# Mutating a nanobody against an HMA domain-containing protein

Our target is an HMA domain-containing protein from Pentapetalae: MKKKIVMEVQMKCDKCRTKAMQTVAKAYGVEFIGLEGERRDKVVVTGDGIDSIELAKSLRKKVGRTDIISVADVKPK

Our starting binder is this nanobody, numbered sequentially along its chain: QVKLQESGGGLVQPGESLTLSCAVSVRLSSLNVLGWYRQAPGKQREMVASILRLGNEIYLDSVKGRFTVSRDNTKNTVKLQMNSLKPEDTAIYYCNAVINRRTGLDDYWGQGTQVTVSS

Everything you will see here, structures and binding outcomes alike, is computed rather than measured.

## Trial 1: asparagine 56 to valine

We begin in the binder's CDR2, where Asn56 rests against the target's Phe32 and hydrogen-bonds to its Ile33 backbone. Valine here probably leaves the binder holding the target far less tightly. The variant cannot be placed reliably, perhaps because valine's side chain offers no hydrogen bond. The starting design remains our template, the best so far.

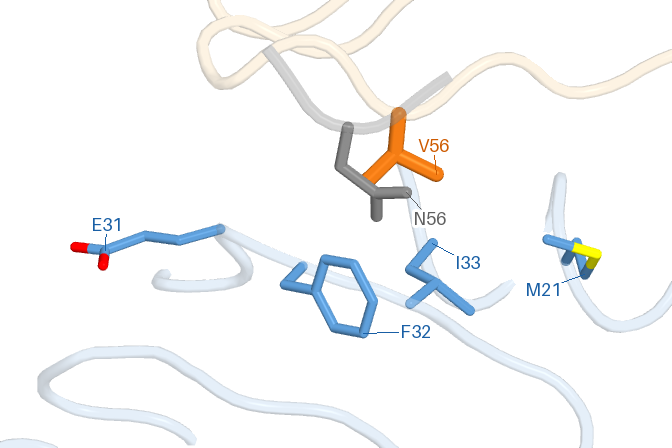
Asparagine 56 to valine near the target's Phe32 and Ile33, with the old side chain gray, the new one orange and target residues blue. Only one of the repeated predictions is pictured each time, with dashes for its possible hydrogen bonds; only those that persist from model to model count as bonds in the text.

## Trial 2: arginine 102 to methionine

In CDR3, Arg102 both touches and hydrogen-bonds to the target's Tyr28. The methionine variant is predicted to be a weaker binder than the template. It keeps the touch but loses the bond, and elsewhere the binder's Asp61 loses its salt bridge to target Arg40. Either loss could contribute.

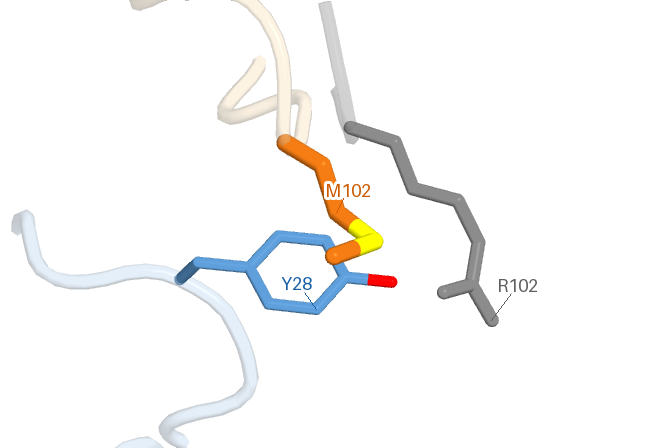
Arginine 102 to methionine beside the target's Tyr28.

## Trial 3: asparagine 100 to tryptophan

Nearby, the binder's Asn100 hydrogen-bonds to the target's Ala27 backbone and lies against its Tyr28. Incorporating tryptophan is expected to reduce affinity sharply. No dependable arrangement emerges; the large ring may not fit so close to the target's backbone.

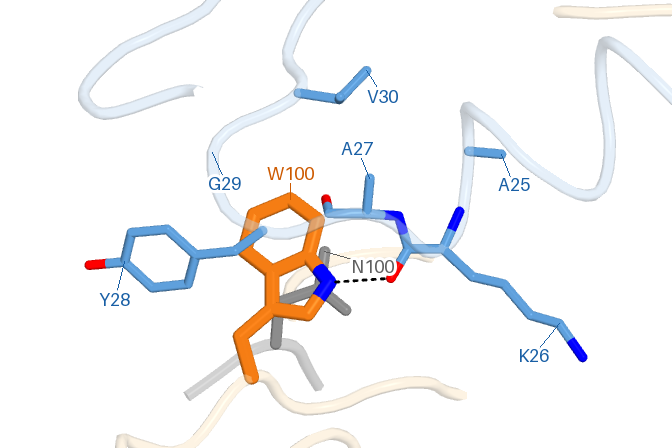
Asparagine 100 to tryptophan beside target residues Ala25 to Val30.

## Trial 4: asparagine 56 to aspartate

Back to the binder's Asn56, which meets the target's Phe32 and Ile33. Once it becomes aspartate, the modelled interaction is badly undermined, and the binder's position is uncertain. Aspartate has nearly the same shape, so I suspect chemistry: it cannot donate a hydrogen bond, and it brings negative charge near the target's Glu31.

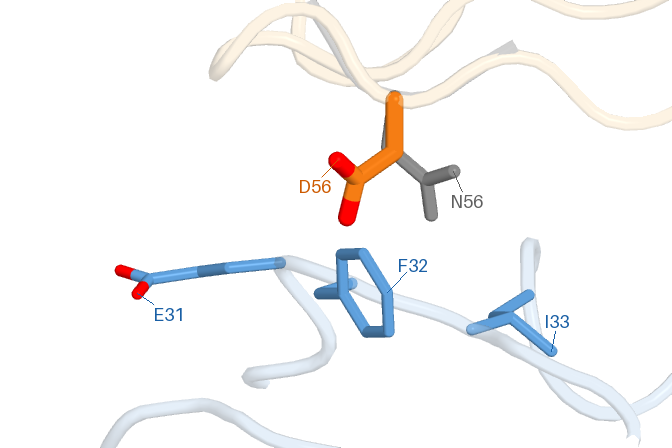
Asparagine 56 to aspartate, laid onto the earlier pose, near the target's Glu31, Phe32 and Ile33.

## Trial 5: isoleucine 58 to leucine, asparagine 100 to serine

Ile58, in CDR2, sits against the target's Met21 and Ile33, while the binder's Asn100 meets target Ala27 and Tyr28. After both mutations, the binder is predicted to hold on more tightly than the template does. Leu58 keeps both hydrophobic contacts, and Ser100 bonds to the target's Lys26 backbone instead. Either residue may fit better; we cannot divide the credit. Both enter the template.

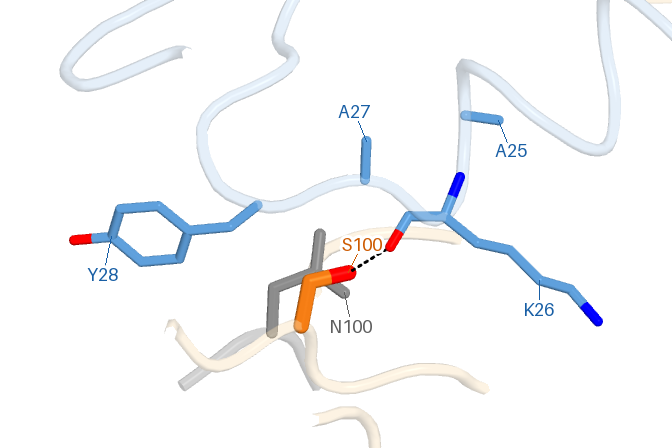
Asparagine 100 to serine beside the target's Ala25, Lys26, Ala27 and Tyr28.

## Trial 6: leucine 52 to phenylalanine, serine 100 to aspartate

Leu52, in CDR2, lies across the target's Glu31, Phe32 and Ile33, and the binder's Ser100 has that bond to target Lys26. These mutations probably leave binding far weaker. The complex is too uncertain to read. Crowding by the ring or a charge against the backbone could be responsible.

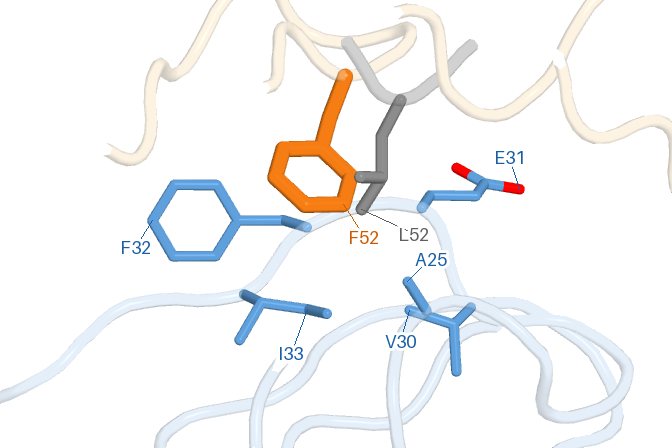
Leucine 52 to phenylalanine near the target's Ala25 and Val30 to Ile33.

## Trial 7: serine 100 to tyrosine

Now we change only the binder's Ser100, partner to the target's Lys26 backbone. The tyrosine variant is a much weaker binder in the prediction, with no trustworthy placement. Tyrosine keeps a hydroxyl, so, remembering tryptophan, I infer that space here is limited.

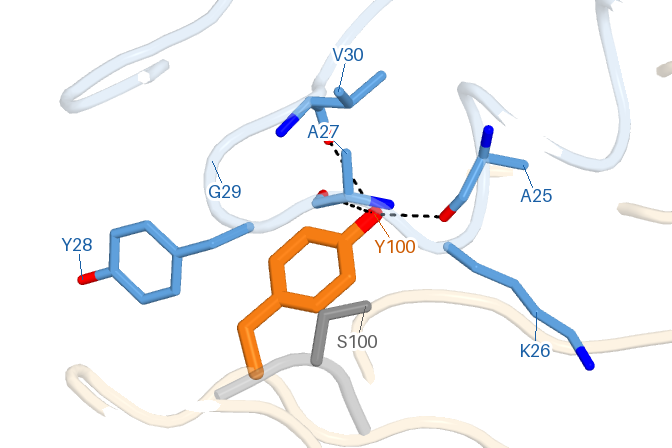
Serine 100 to tyrosine beside target residues Ala25 to Val30.

## Trial 8: leucine 52 to phenylalanine, leucine 58 to lysine

These two CDR2 leucines cover the target's Met21 and its strand from Glu31 to Ile33. Incorporating both mutations is expected to reduce affinity greatly. We get no reliable complex. Lysine would put a charge on a hydrophobic patch, but the phenylalanine is equally suspect.

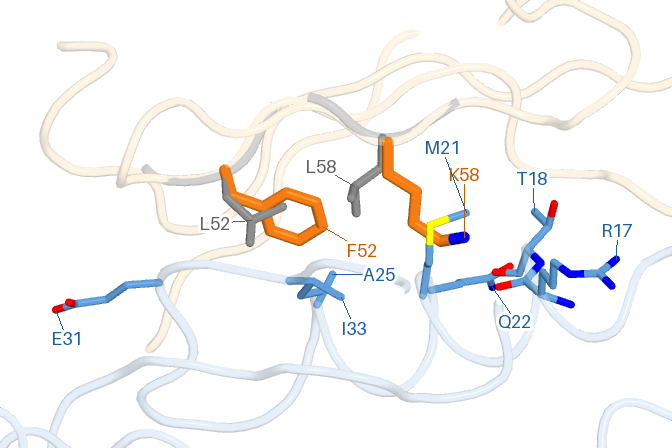
Leucine 52 to phenylalanine and leucine 58 to lysine, laid onto the earlier pose, near target residues including Met21, Glu31 and Ile33.

## Trial 9: leucine 52 to phenylalanine, arginine 101 to threonine

The binder's Leu52 lies on that same target strand, while Arg101, in CDR3, only grazes the target's Tyr28. Once these mutations are made, the computed interaction is severely undermined, and the placement is again doubtful. Phe52 is common to three large setbacks, which suggests crowding, though it never appears alone.

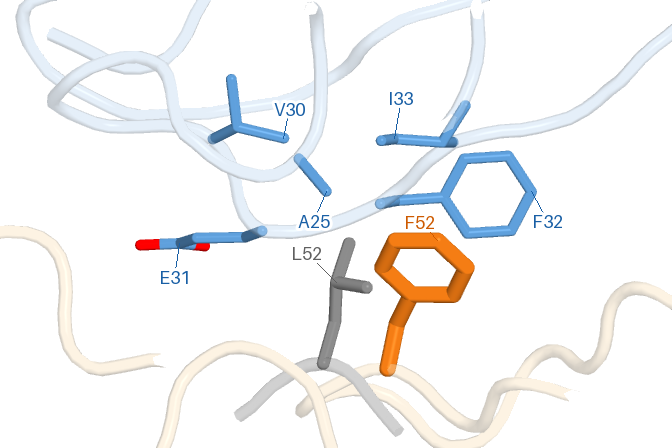
Leucine 52 to phenylalanine with the target's Ala25, Val30, Glu31, Phe32 and Ile33.

## Trial 10: asparagine 56 to glutamine

Consider again the binder's Asn56, touching the target's Phe32 and bonded to its Ile33 backbone. After the change to glutamine, the binder is predicted to hold on more tightly than the template does. Both contacts survive, and the same neutral amide on a longer arm may reach more comfortably. The contacts alone don't explain the gain, since some vanish, including binder Asp61's salt bridge to target Arg17. Gln56 joins the template.

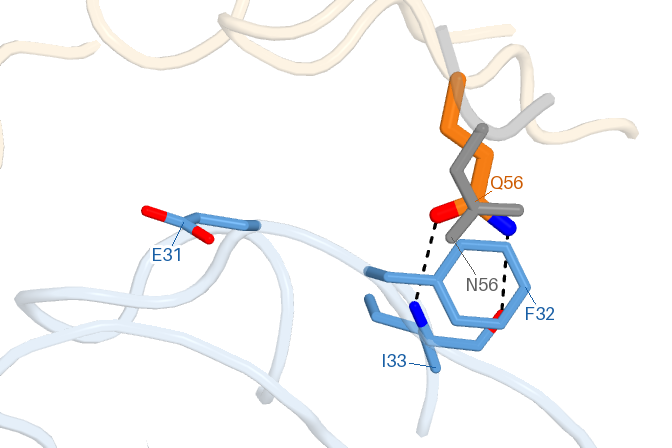
Asparagine 56 to glutamine beside the target's Glu31, Phe32 and Ile33.

## Trial 11: valine 33 to glutamate

Over in CDR1, the binder's Val33 nestles against Ala25 on the target's helix. Glutamate here probably leaves the binder attached far less tightly. No convincing complex forms, plausibly because a longer, charged side chain suits this small nonpolar contact poorly.

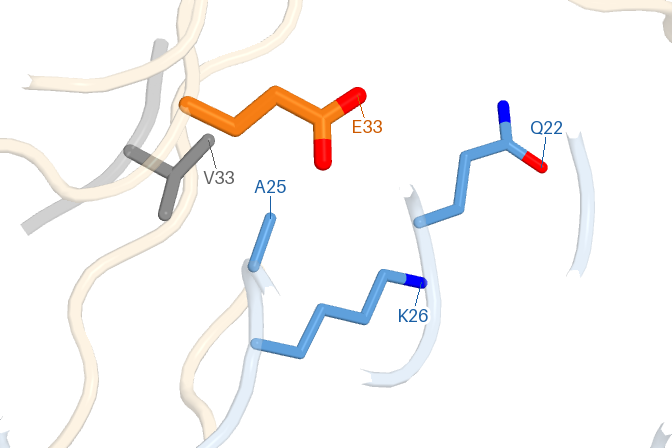
Valine 33 to glutamate near the target's Gln22, Ala25 and Lys26.

## Trial 12: tyrosine 59 to lysine, leucine 105 to aspartate

Tyr59, in CDR2, just brushes the target's Met21; Leu105, in CDR3, leans on its Lys26. This variant is predicted to be a weaker binder than the template. Asp105 still touches Lys26, but Lys59 finds no lasting partner. The binder's framework loses its Glu46 salt bridge to target Lys15 and its Met47 and Leu60 contacts with target Thr18. That may explain the decline, without telling us which mutation causes it.

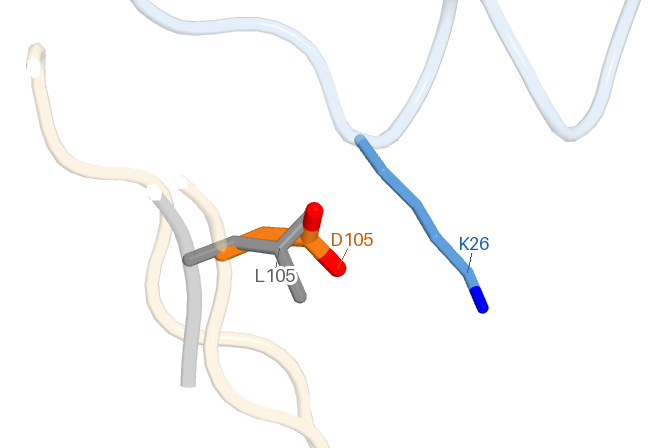
Leucine 105 to aspartate beside the target's Lys26.

## Trial 13: leucine 105 to valine

Here we change the binder's Leu105, against target Lys26, by itself. Incorporating valine is expected to leave affinity about the same. The contact persists, and the binder's Tyr37 gains a hydrogen bond to Lys26. A smaller side chain apparently suffices, but the template keeps leucine.

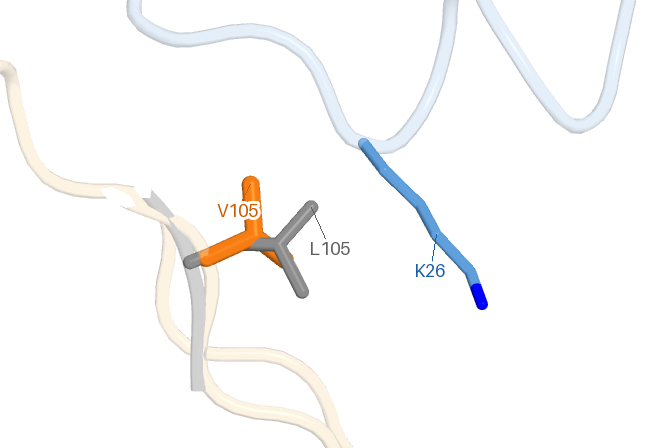
Leucine 105 to valine beside the target's Lys26.

## Trial 14: asparagine 96 to tyrosine

Asn96, at the base of CDR3, scarcely reaches the target's Lys26. Once it becomes tyrosine, the modelled interaction is greatly undermined. Tyr96 does press against Lys26 and hydrogen-bond to it, but the binder loses Asp107's salt bridge to that lysine and Leu60's contact with target Thr18. The new contacts seem to displace more valuable ones.

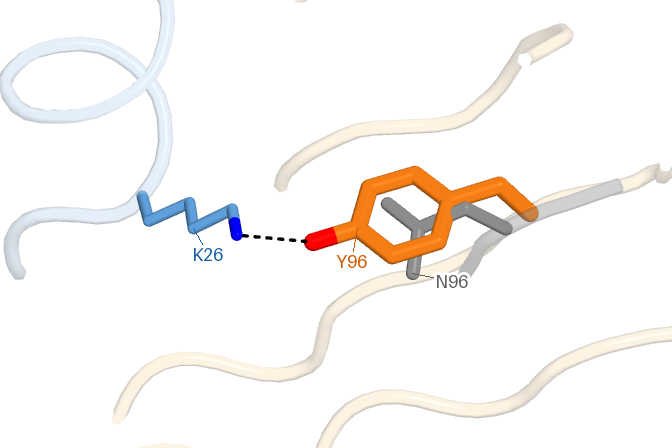
Asparagine 96 to tyrosine beside the target's Lys26.

## Trial 15: aspartate 107 to asparagine

Asp107, in CDR3, forms that salt bridge with the target's Lys26. After the change to asparagine, the binder is predicted to hold on more loosely than the template does. Asn107 hardly meets the lysine, and new hydrogen bonds from the binder's Tyr37 to target Gln22 and Lys26 don't compensate. The charge appears to matter.

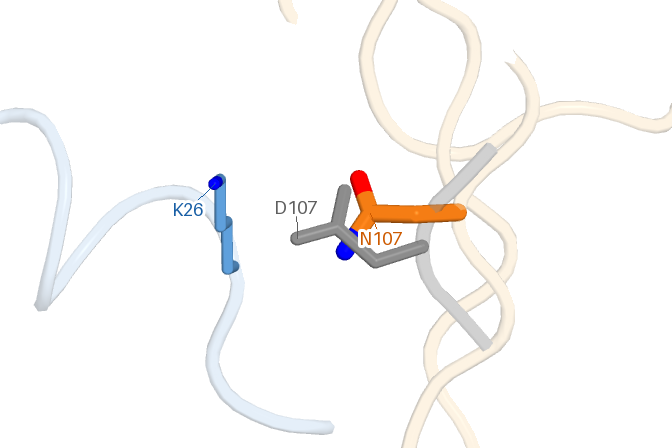
Aspartate 107 to asparagine beside the target's Lys26.

## Trial 16: glutamine 56 to isoleucine

The binder's Gln56 touches the target's Phe32 and bonds to its Ile33 backbone. Isoleucine probably leaves binding far weaker, and the binder's location is unclear. As with valine, a branched hydrocarbon seems no substitute for an amide.

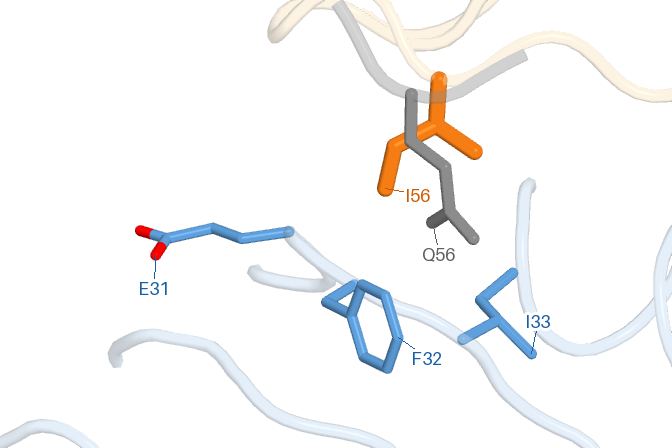
Glutamine 56 to isoleucine near the target's Glu31, Phe32 and Ile33.

## Trial 17: leucine 105 to glutamate

We return to the binder's Leu105, resting on target Lys26. The glutamate variant is essentially no different from the template in predicted binding. Glu105 touches the lysine without forming a salt bridge, and the binder's Tyr37 again bonds to Lys26. This position looks tolerant even of charge, and we keep leucine.

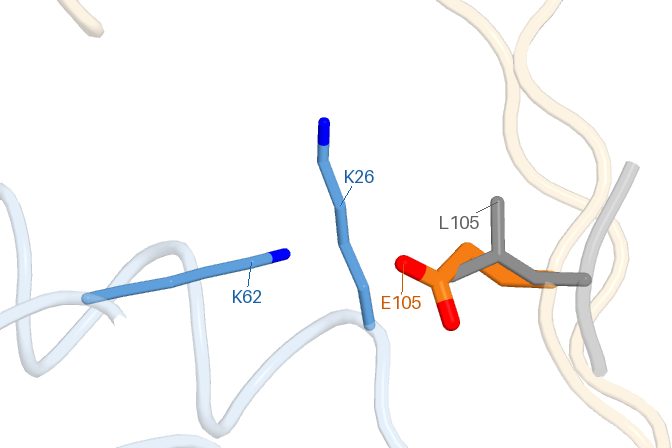
Leucine 105 to glutamate with the target's Lys26 and Lys62.

## Trial 18: leucine 54 to valine, glutamine 56 to alanine

In CDR2, Leu54 contacts the target's Glu31, and Gln56 meets its Phe32 and Ile33. Incorporating both mutations is expected to reduce affinity sharply. The Glu31 and Phe32 contacts remain, but the Ile33 backbone bond disappears, as does binder Glu46's salt bridge to target Lys15. Losing the amide fits our other results at 56, though Val54 may contribute.

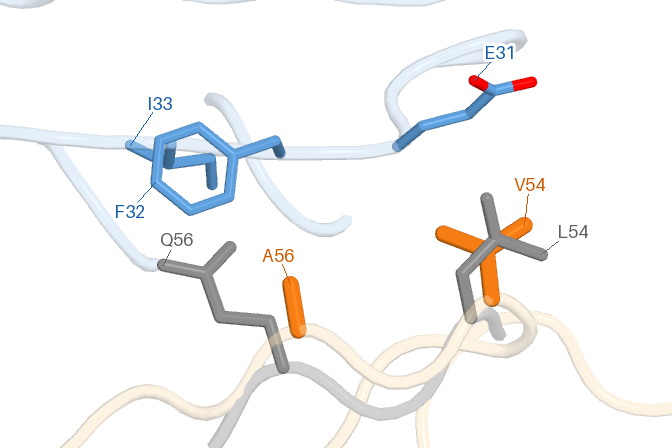
Glutamine 56 to alanine and leucine 54 to valine beside the target's Glu31, Phe32 and Ile33.

## The design we arrive at

Our best design comes from trial 10 and carries asparagine 56 to glutamine, isoleucine 58 to leucine and asparagine 100 to serine. Its interface is confidently modelled, and it is predicted to bind far better than the start.

Here is its sequence: QVKLQESGGGLVQPGESLTLSCAVSVRLSSLNVLGWYRQAPGKQREMVASILRLGQELYLDSVKGRFTVSRDNTKNTVKLQMNSLKPEDTAIYYCNAVISRRTGLDDYWGQGTQVTVSS

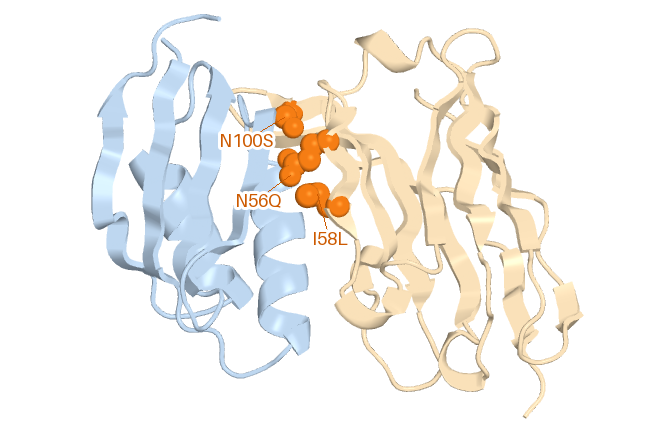
The final complex, with the target pale blue, the binder pale orange and the mutated side chains as orange spheres.

## What this target wants

The predictions favor a neutral amide at binder position 56, preferably glutamine, to bond with the target's Ile33 backbone. They favor a small polar residue at 100, beside the target's Lys26 backbone, and a negative charge at 107 for that lysine's side chain. Arginine beats methionine at 102, although its hydrogen bond to target Tyr28 is absent from the final model.

Around these, the favored design keeps aliphatic side chains at 33, 52 and 58, against the target's Ala25, Ile33 and Met21. Its framework contributes too: Tyr37, Met47 and Leu60 cover the target's Thr18 and Gln22, while Glu46 and Asp61 pair with target Lys15 and Arg40. Position 105 has room for variation.

The predictions argue against large rings at 96 and 100, and probably 52, against glutamate at 33, and against giving up the amide at 56 or the charge at 107.